# Fitting a nanobody to a RelE/ParE family toxin

A phenylalanine sits in a loop just past the end of a helix, its aromatic ring flanked in sequence by a glutamine and a proline. It marks the site considered here on a type II toxin-antitoxin system RelE/ParE family toxin from Faecousia.

Target sequence: MSTQVVFTGTAKNDLREIAVHLAKRSGSRELAVRFVRELQEQTAILAQFPESGAFPQDRMLKSSGFRFLTHKDYLLFYRYERAEGRVYIMAIFHGRRDYLRVMQQYL

Starting nanobody (VHH): QLQLVESGGGLVQAGGSLRLSCTASGSIGAAGWFRQGPGKEREFVAVIDASGGKIYYVDSVKGRFTISRDNAKNTLYLQMNSLKSEDTAVYYCAAKRAGPDDRTDYWGKGTRVTVSS

Here is the predicted structure of the unmutated complex.
């Protein structure tokens, strides 16, 4: 049975903000929708292979079980809760940002 | 208990092609190819679901790589065309055992692909 992928409220809000930002910057609602769909498709890989993401270099985040995927300069940070059979998408943001600052709320 | 053995890696010039194979010791469900380049974290390359109906590729390989499977041989393939130096990596096969409640990922030891310019 596949692992269930769950978006946190924060991650859902991140997707919304990314969509709005991309639509404004590009002038294309279609590009923004396609990009959000691409991000969601990346999380579908985690339903099949929840341990496929990279570990962050920060030791506290790594020891807390955080991993991430990269898609077109965006980072999708998640945790795999093996006992629950669930992956929680915790945050989604552009890789130019300081991930320690973004993820500090979970430390 | 599921064993996965990759083969088909080697040295190839840019623009060339290679076909990787992954033979499993038993029936496999969802399966995929992952790679780890020098000094980099492992990344997914291609995944095919248990039904064979859904296939996913990382953007950098779309149009160049094709994943396929042969269930009669318990074998997964990756056809790699138009190879680039950035494709240099150890390529790993990963799979689930066939069946409903297998949450364990099985991994091969990897096969080395080197793309020279």
């Amino acid at each position: 049975m596949s692992t269930q992928v769950v978006f946190t409220g924060t991650a859902k809000n991140d997707l919304r903000e990314i969509a709005v930002h991309l639509a404004k910057r590009s002038g294309s609602r279609e590009l923004a929708v396609r990009f959000v769909r691409e991000l969601q498709e990346q999380t579908a890989i985690l339903a099949q292979f929840p341990e496929s993401g990279a570990f962050p270099q920060d030791r506290m985040l790594k020891s807390s079980g955080f991993r991430f995927l990269t898609h077109k300069d965006y980072l999708l940070f998640y945790r795999y809760e093996r006992a629950e059979g669930r992956v929680y998408i915790m945050a989604i943001f552009h890789g130019r940002r300081d991930y320690l600052r973004v993820m500090q709320q979970y430390l | 208990q599921l064993q996965l053995v990759e083969s088909g890696g080697g040295l190839v010039q840019a623009g060339g092609s290679l076909r990787l194979s992954c033979t499993a010791s038993g029936s496999i469900g969802a399966a995929g190819w992952f790679r780890q380049g020098p000094g980099k974290e492992r990344e997914f390359v291609a995944v095919i679901d248990a039904s064979g109906g859904k296939i996913y590729y990382v953007d950098s390989v779309k149009g160049r790589f094709t994943i396929s499977r042969d269930n009669a041989k318990n074998t997964l393939y990756l056809q790699m065309n138009s190879l680039k130096s950035e494709d240099t990596a150890v390529y790993y096969c990963a799979a689930k055992r066939a069946g409903p409640d297998d949450r364990t990922d099985y991994w091969g030891k990897g096969t080395r692909v080197t793309v020279s310019s």

Residues are numbered sequentially along each chain, not by an antibody scheme. All structures and outcomes below are computed predictions, plausible but untested by experiment.

At the start, binder residues F34, V47, A94 and D105 gather around the phenylalanine, target F49. Binder A30 and K96 meet target Q48, while binder F44 rests on target Q42 and I45 in the helix. Each variant makes one swap in the binder and is compared with the parent, the best design so far.

## K96R

Swapping lysine for arginine early in CDR3 is predicted to impair binding. The lysine lies against target Q48 and hydrogen-bonds to its backbone, whereas the arginine variant cannot be placed reliably. Both side chains are positive, so lysine's shape probably matters as well.

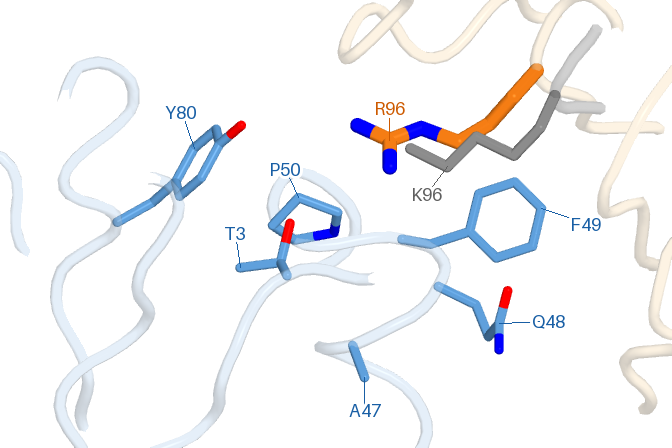
K96R near target A47, Q48, F49 and P50, with the old side chain gray, the new one orange and target residues blue. Each close-up shows one of several predicted models, with close polar atoms joined by dashes; the text counts only contacts that most of the models share.

## D105E

With glutamate replacing aspartate late in CDR3, the modelled interface improves. Both touch target F49 and sit near the like charge of target E51, but glutamate also packs against that residue and hydrogen-bonds to its backbone. The extra methylene seems to supply the necessary reach. Elsewhere, binder Y56 gains contact with target I45. This variant becomes the parent.

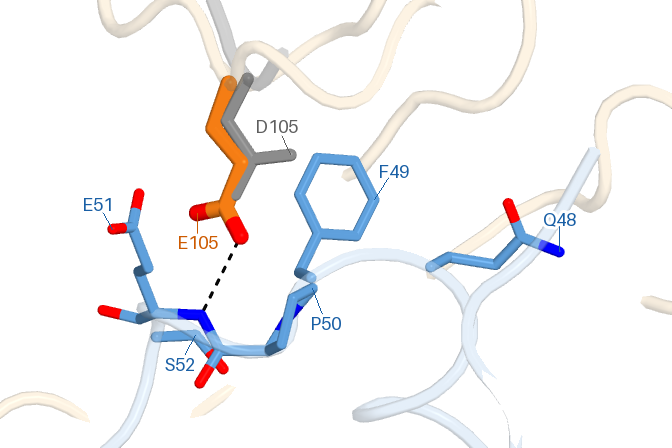
D105E beside target F49, P50, E51 and S52.

## D101E

The same swap in the middle of CDR3 leaves predicted binding about level. Neither acid makes a lasting contact with the target, so the added length apparently has nothing to engage. The parent keeps D101.

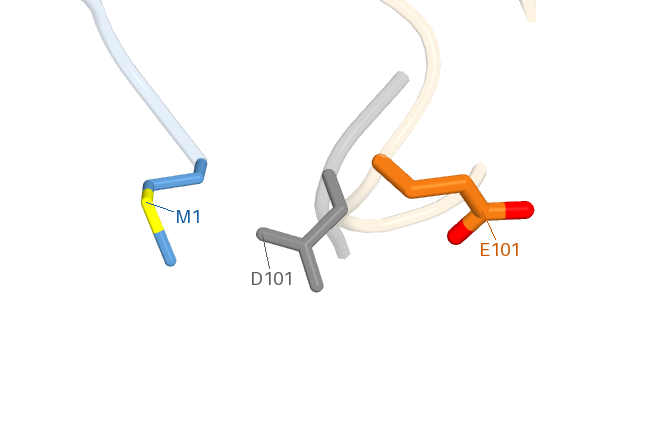
D101E shown with target M1.

## A95L

Leucine in place of alanine at the base of CDR3 gives a better predicted binder. Either residue only grazes target F49, so direct contact does not explain the gain. Binder V47 now reaches target Q48, which suggests that leucine may adjust how the nanobody sits. A95L is carried forward with D105E.

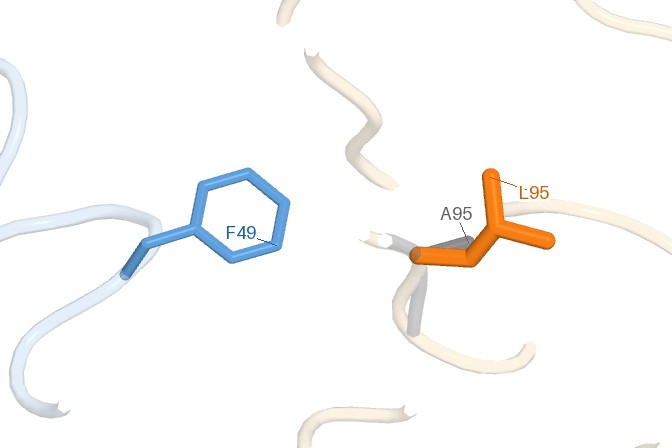
A95L shown with target F49.

## D49E

Lengthening the aspartate near the start of CDR2 to glutamate is predicted to improve binding. Binder D49 scarcely reaches target Q48, while E49 settles against it. Because the charge is unchanged, length is the likely cause. The parent now carries D49E/A95L/D105E.

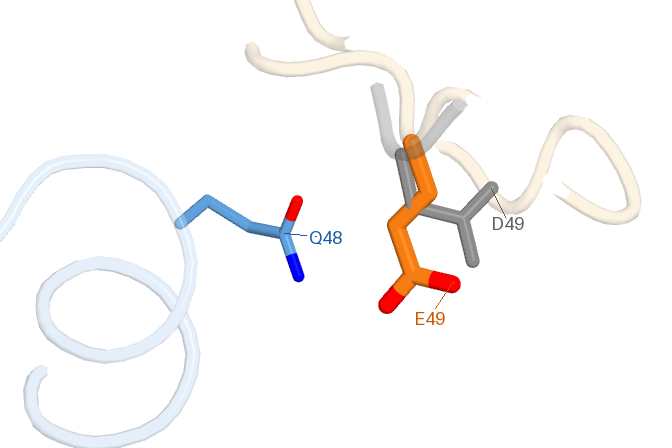
Binder D49E beside target Q48.

## A94Y

The modelled interface deteriorates sharply when tyrosine replaces the alanine leading into CDR3. In the parent, alanine's methyl group rests on target F49; with tyrosine, no dependable arrangement of the complex emerges. There is probably too little room for a second ring.

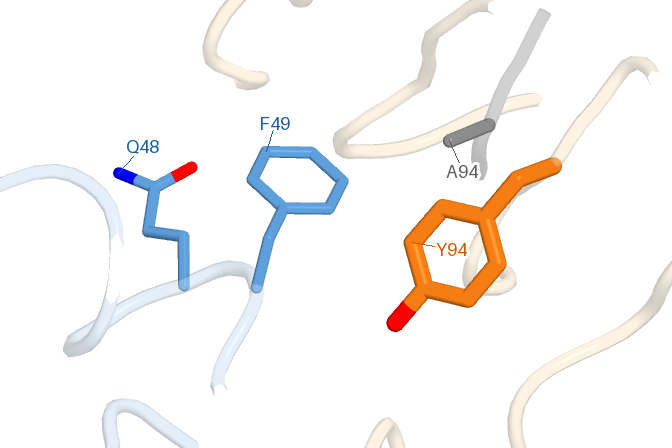
A94Y beside target Q48 and F49.

## G32Y

Tyrosine in place of the glycine at the end of CDR1 makes a far poorer predicted binder. G32 only brushes target F49, and the variant's position on the target is uncertain. Sparse contact need not mean spare room: glycine's lack of a side chain may be what lets the target approach.

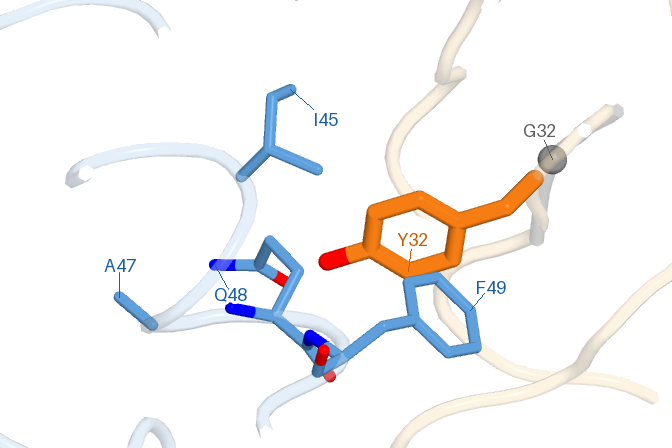
G32Y overlaid on the parent's pose, with target I45, A47, Q48 and F49.

## L95K

Changing the leucine at the CDR3 base to lysine is predicted to impair binding severely. Contact with target F49 stays marginal, and binder A30 even gains contact with target Q48, so the contacts leave the loss unexplained. Since leucine outperforms both alanine and lysine, hydrophobic bulk here may support the binder's own loops.

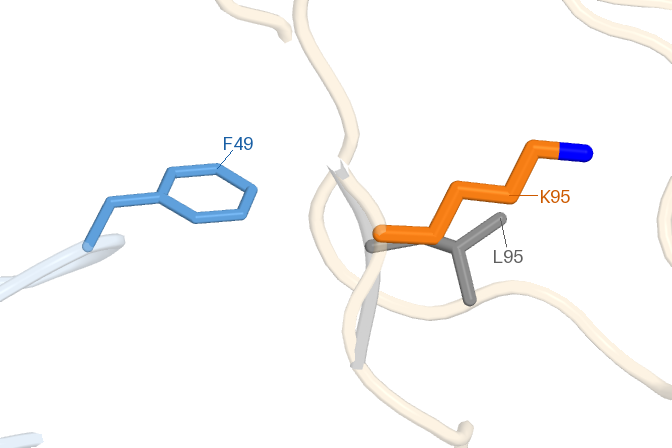
L95K shown with target F49.

## K96Y

With tyrosine at position 96, the design is a much poorer predicted binder. The parent's lysine hydrogen-bonds to the backbone of target Q48, but the variant has no trustworthy placement from which to read contacts. Together with K96R, this suggests that a slender, flexible chain ending in an amine suits the spot.

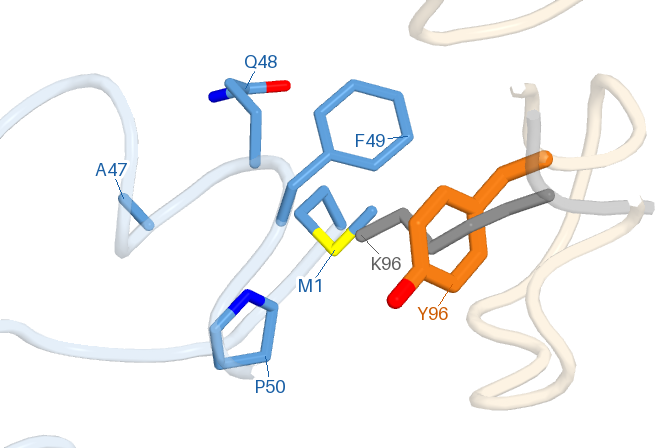
K96Y near target A47, Q48, F49 and P50.

## E105S

Shortening glutamate 105 to serine makes the modelled interface deteriorate greatly. Serine hydrogen-bonds to target E51, but gives up the backbone bond and the packing against target F49 and E51. Binder R42 picks up a bond to that backbone, while binder E49 loses its hold on target Q48. The new polar contacts apparently cannot replace the lost packing.

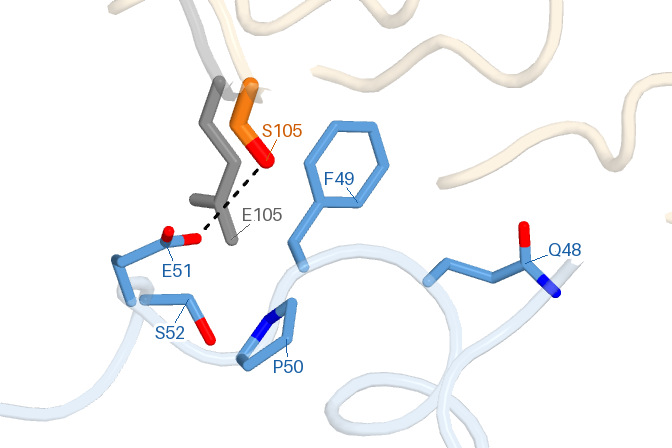
E105S beside target F49, P50, E51 and S52.

## V47E

Glutamate in place of the framework valine just before CDR2 is predicted to impair binding heavily. Valine nestles against target I45, Q48 and F49, and glutamate loses the phenylalanine. Binder A30, F44 and E49 also lose their packing against target F49, Q42 and Q48, respectively. A carboxylate is costly to bury, and it probably unsettles this largely nonpolar patch.

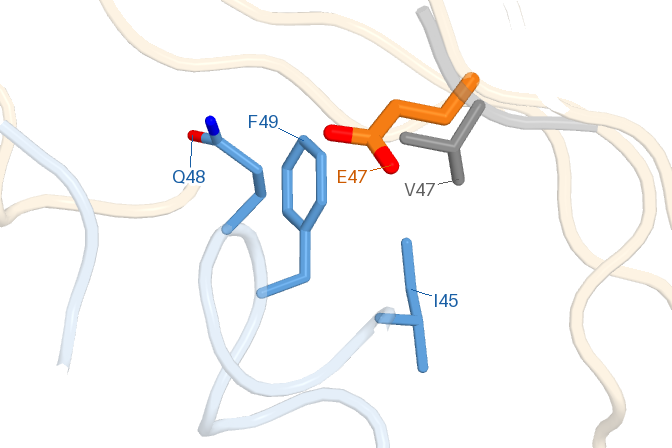
V47E among target I45, Q48 and F49.

## Y56H

Predicted binding hardly changes when histidine replaces the tyrosine just after CDR2. Tyrosine lies against target A44 and I45. Histidine keeps the isoleucine contact and trades the alanine for packing and a hydrogen bond with target E41. The exchange appears to be even, and the parent retains Y56.

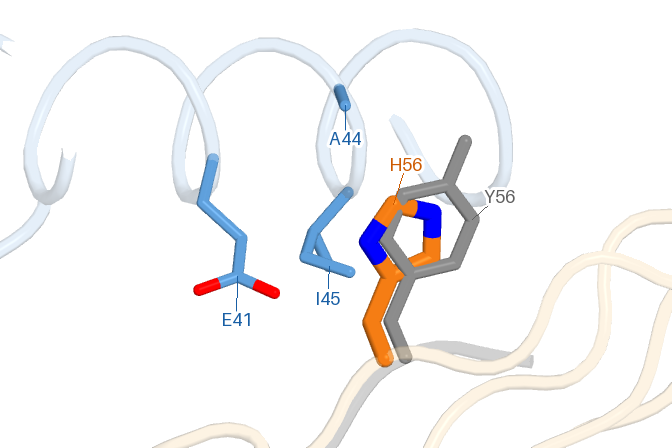
Y56H beside target E41, A44 and I45.

## T104W

Swapping this CDR3 threonine for tryptophan yields a far poorer predicted binder. Threonine hydrogen-bonds to target R82, whereas the variant finds no convincing fit on the target. The missing hydroxyl, the bulky indole or both could be responsible.

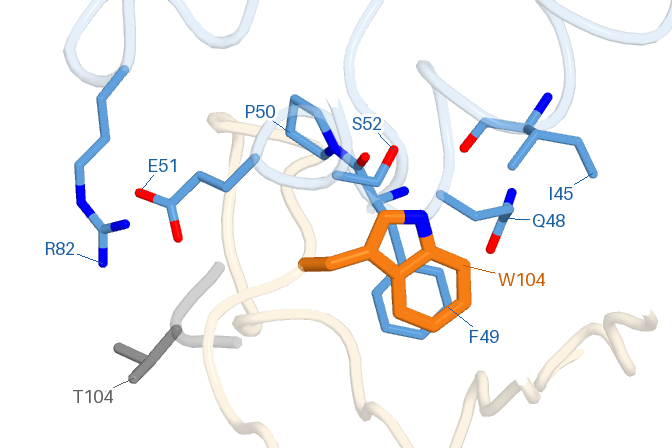
T104W overlaid on the parent's pose, with target F49, E51, S52 and R82.

## A94G

The modelled interface deteriorates when alanine 94 is trimmed to glycine. Without the methyl group, the position has only faint contact with target F49, and new packing of binder W107 on that ring does not compensate. Considered alongside the larger loss from A94Y, this points to a space about the size of alanine.

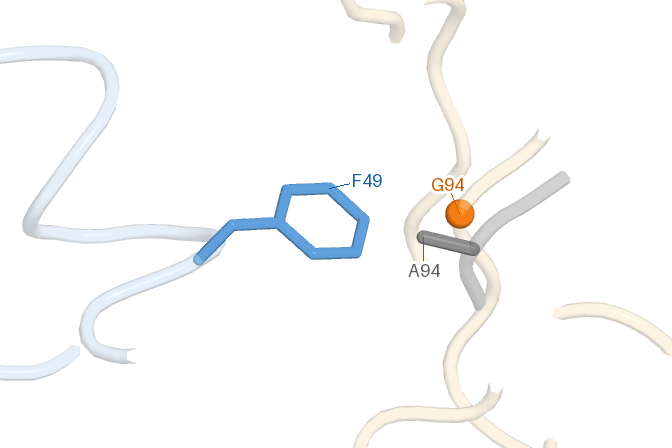
A94G beside target F49.

## E105A

Alanine at position 105 is predicted to impair binding substantially. It still touches target F49 but loses the packing and backbone bond with target E51. Binder R42 bonds to that backbone and binder K96 packs against target Q48, while binder A30 slips from target F49 and binder V47 from target Q48. Relieving the charge repulsion seems to be worth less than glutamate's contacts.

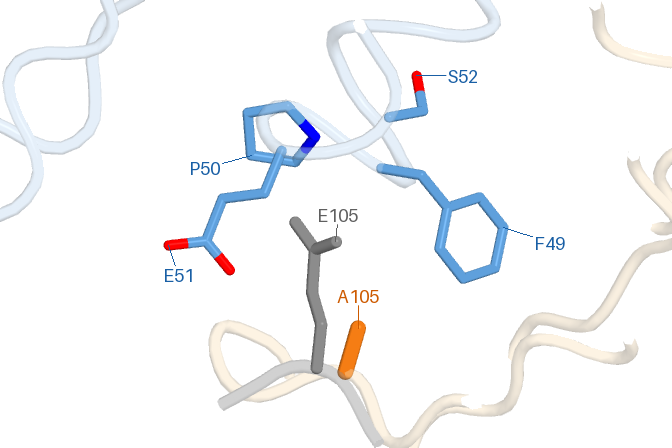
E105A beside target F49, P50, E51 and S52.

## A31Y

Tyrosine in place of this CDR1 alanine gives a comparable predicted binder. Both only skim target F49, so the ring may point away from the interface. Binder K96 and W107 gain packing against target Q48 and F49, respectively, without a clear benefit. The swap is not carried forward.

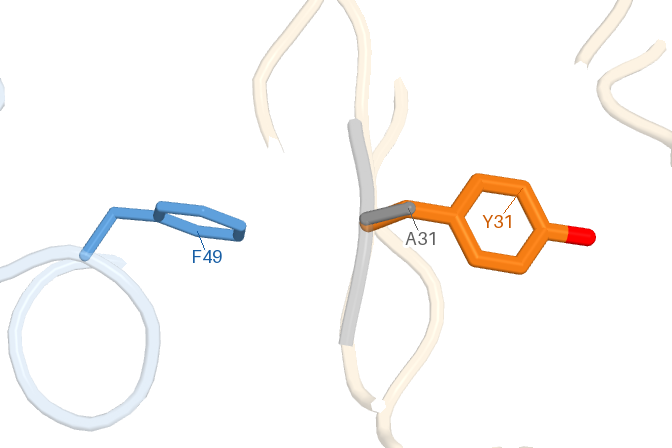
A31Y shown with target F49.

## E105Y

When tyrosine replaces glutamate 105, the modelled interface deteriorates markedly. The local contacts do not explain this: tyrosine lies against target F49, P50 and E51, keeps the backbone bond and adds another hydrogen bond to target E51. Binder K96 also engages target Q48 more fully, and binder D102 bonds to the backbone of target S2.

However, binder A30 loses its packing on target F49, as do binder V47 and E49 on target Q48. The ring may gain its own contacts by shifting the rest of the binding face.

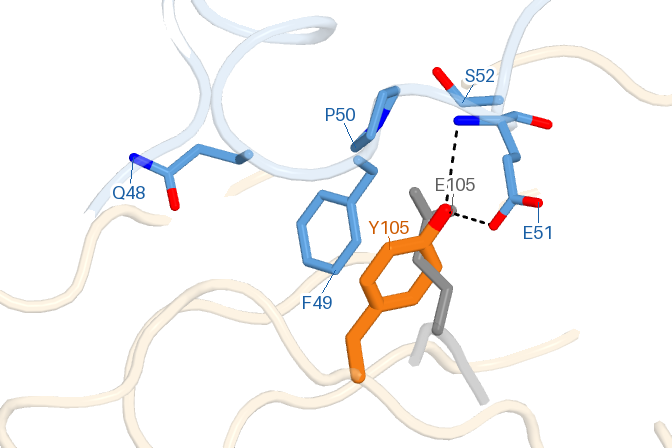
E105Y beside target F49, P50, E51 and S52.

## E49Y

A much poorer predicted binder results from swapping the CDR2 glutamate for tyrosine. The ring keeps contact with target Q48 and adds a hydrogen bond to the backbone of target A44, so the contacts offer no clear cause. Glutamate may provide reach that aspartate lacks without the rigid bulk of tyrosine.

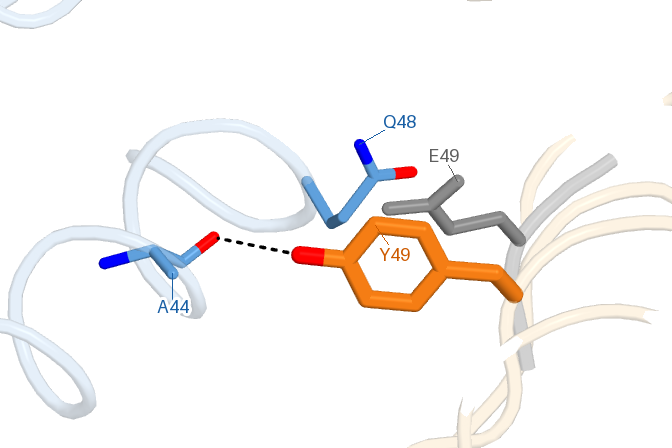
Binder E49Y beside target A44 and Q48.

## D49E/A95L/D105E

The best design overall carries D49E/A95L/D105E and is a far better predicted binder than the starting nanobody, with a confidently modelled interface.

Final sequence: QLQLVESGGGLVQAGGSLRLSCTASGSIGAAGWFRQGPGKEREFVAVIEASGGKIYYVDSVKGRFTISRDNAKNTLYLQMNSLKSEDTAVYYCALKRAGPDDRTEYWGKGTRVTVSS

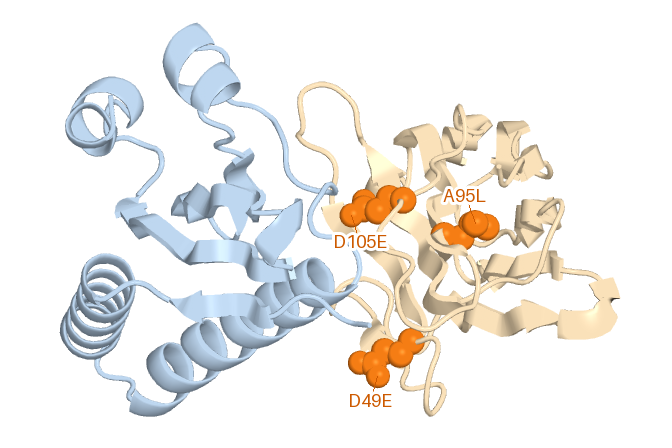
The whole complex, with the target pale blue, the binder pale orange and the D49E/A95L/D105E side chains as orange spheres.

## What the target asks of a binder

The predictions favor a close, nonpolar fit around target I45 and F49, supplied by binder F34, F44, V47 and A94. The two binder phenylalanines are never varied, so their role rests on contacts alone. Among the residues tried, valine suits position 47, alanine position 94 and glycine position 32. Leucine is preferred at 95, probably for an indirect reason.

Around this core, reach and shape appear to count. Glutamate at binder position 49 reaches target Q48, lysine at 96 bonds to that residue's backbone, and threonine at 104 bonds to target R82. Glutamate at 105 spans target F49 and E51, and is favored over aspartate, serine, alanine and tyrosine despite the nearby negative charge.

Binder positions 31, 56 and 101 each tolerate the one alternative tried. The predictions disfavor glutamate at 47, lysine at 95, arginine at 96, glycine at 94, and large aromatic rings at 32, 49, 94, 96, 104 and 105, even where a ring adds a hydrogen bond.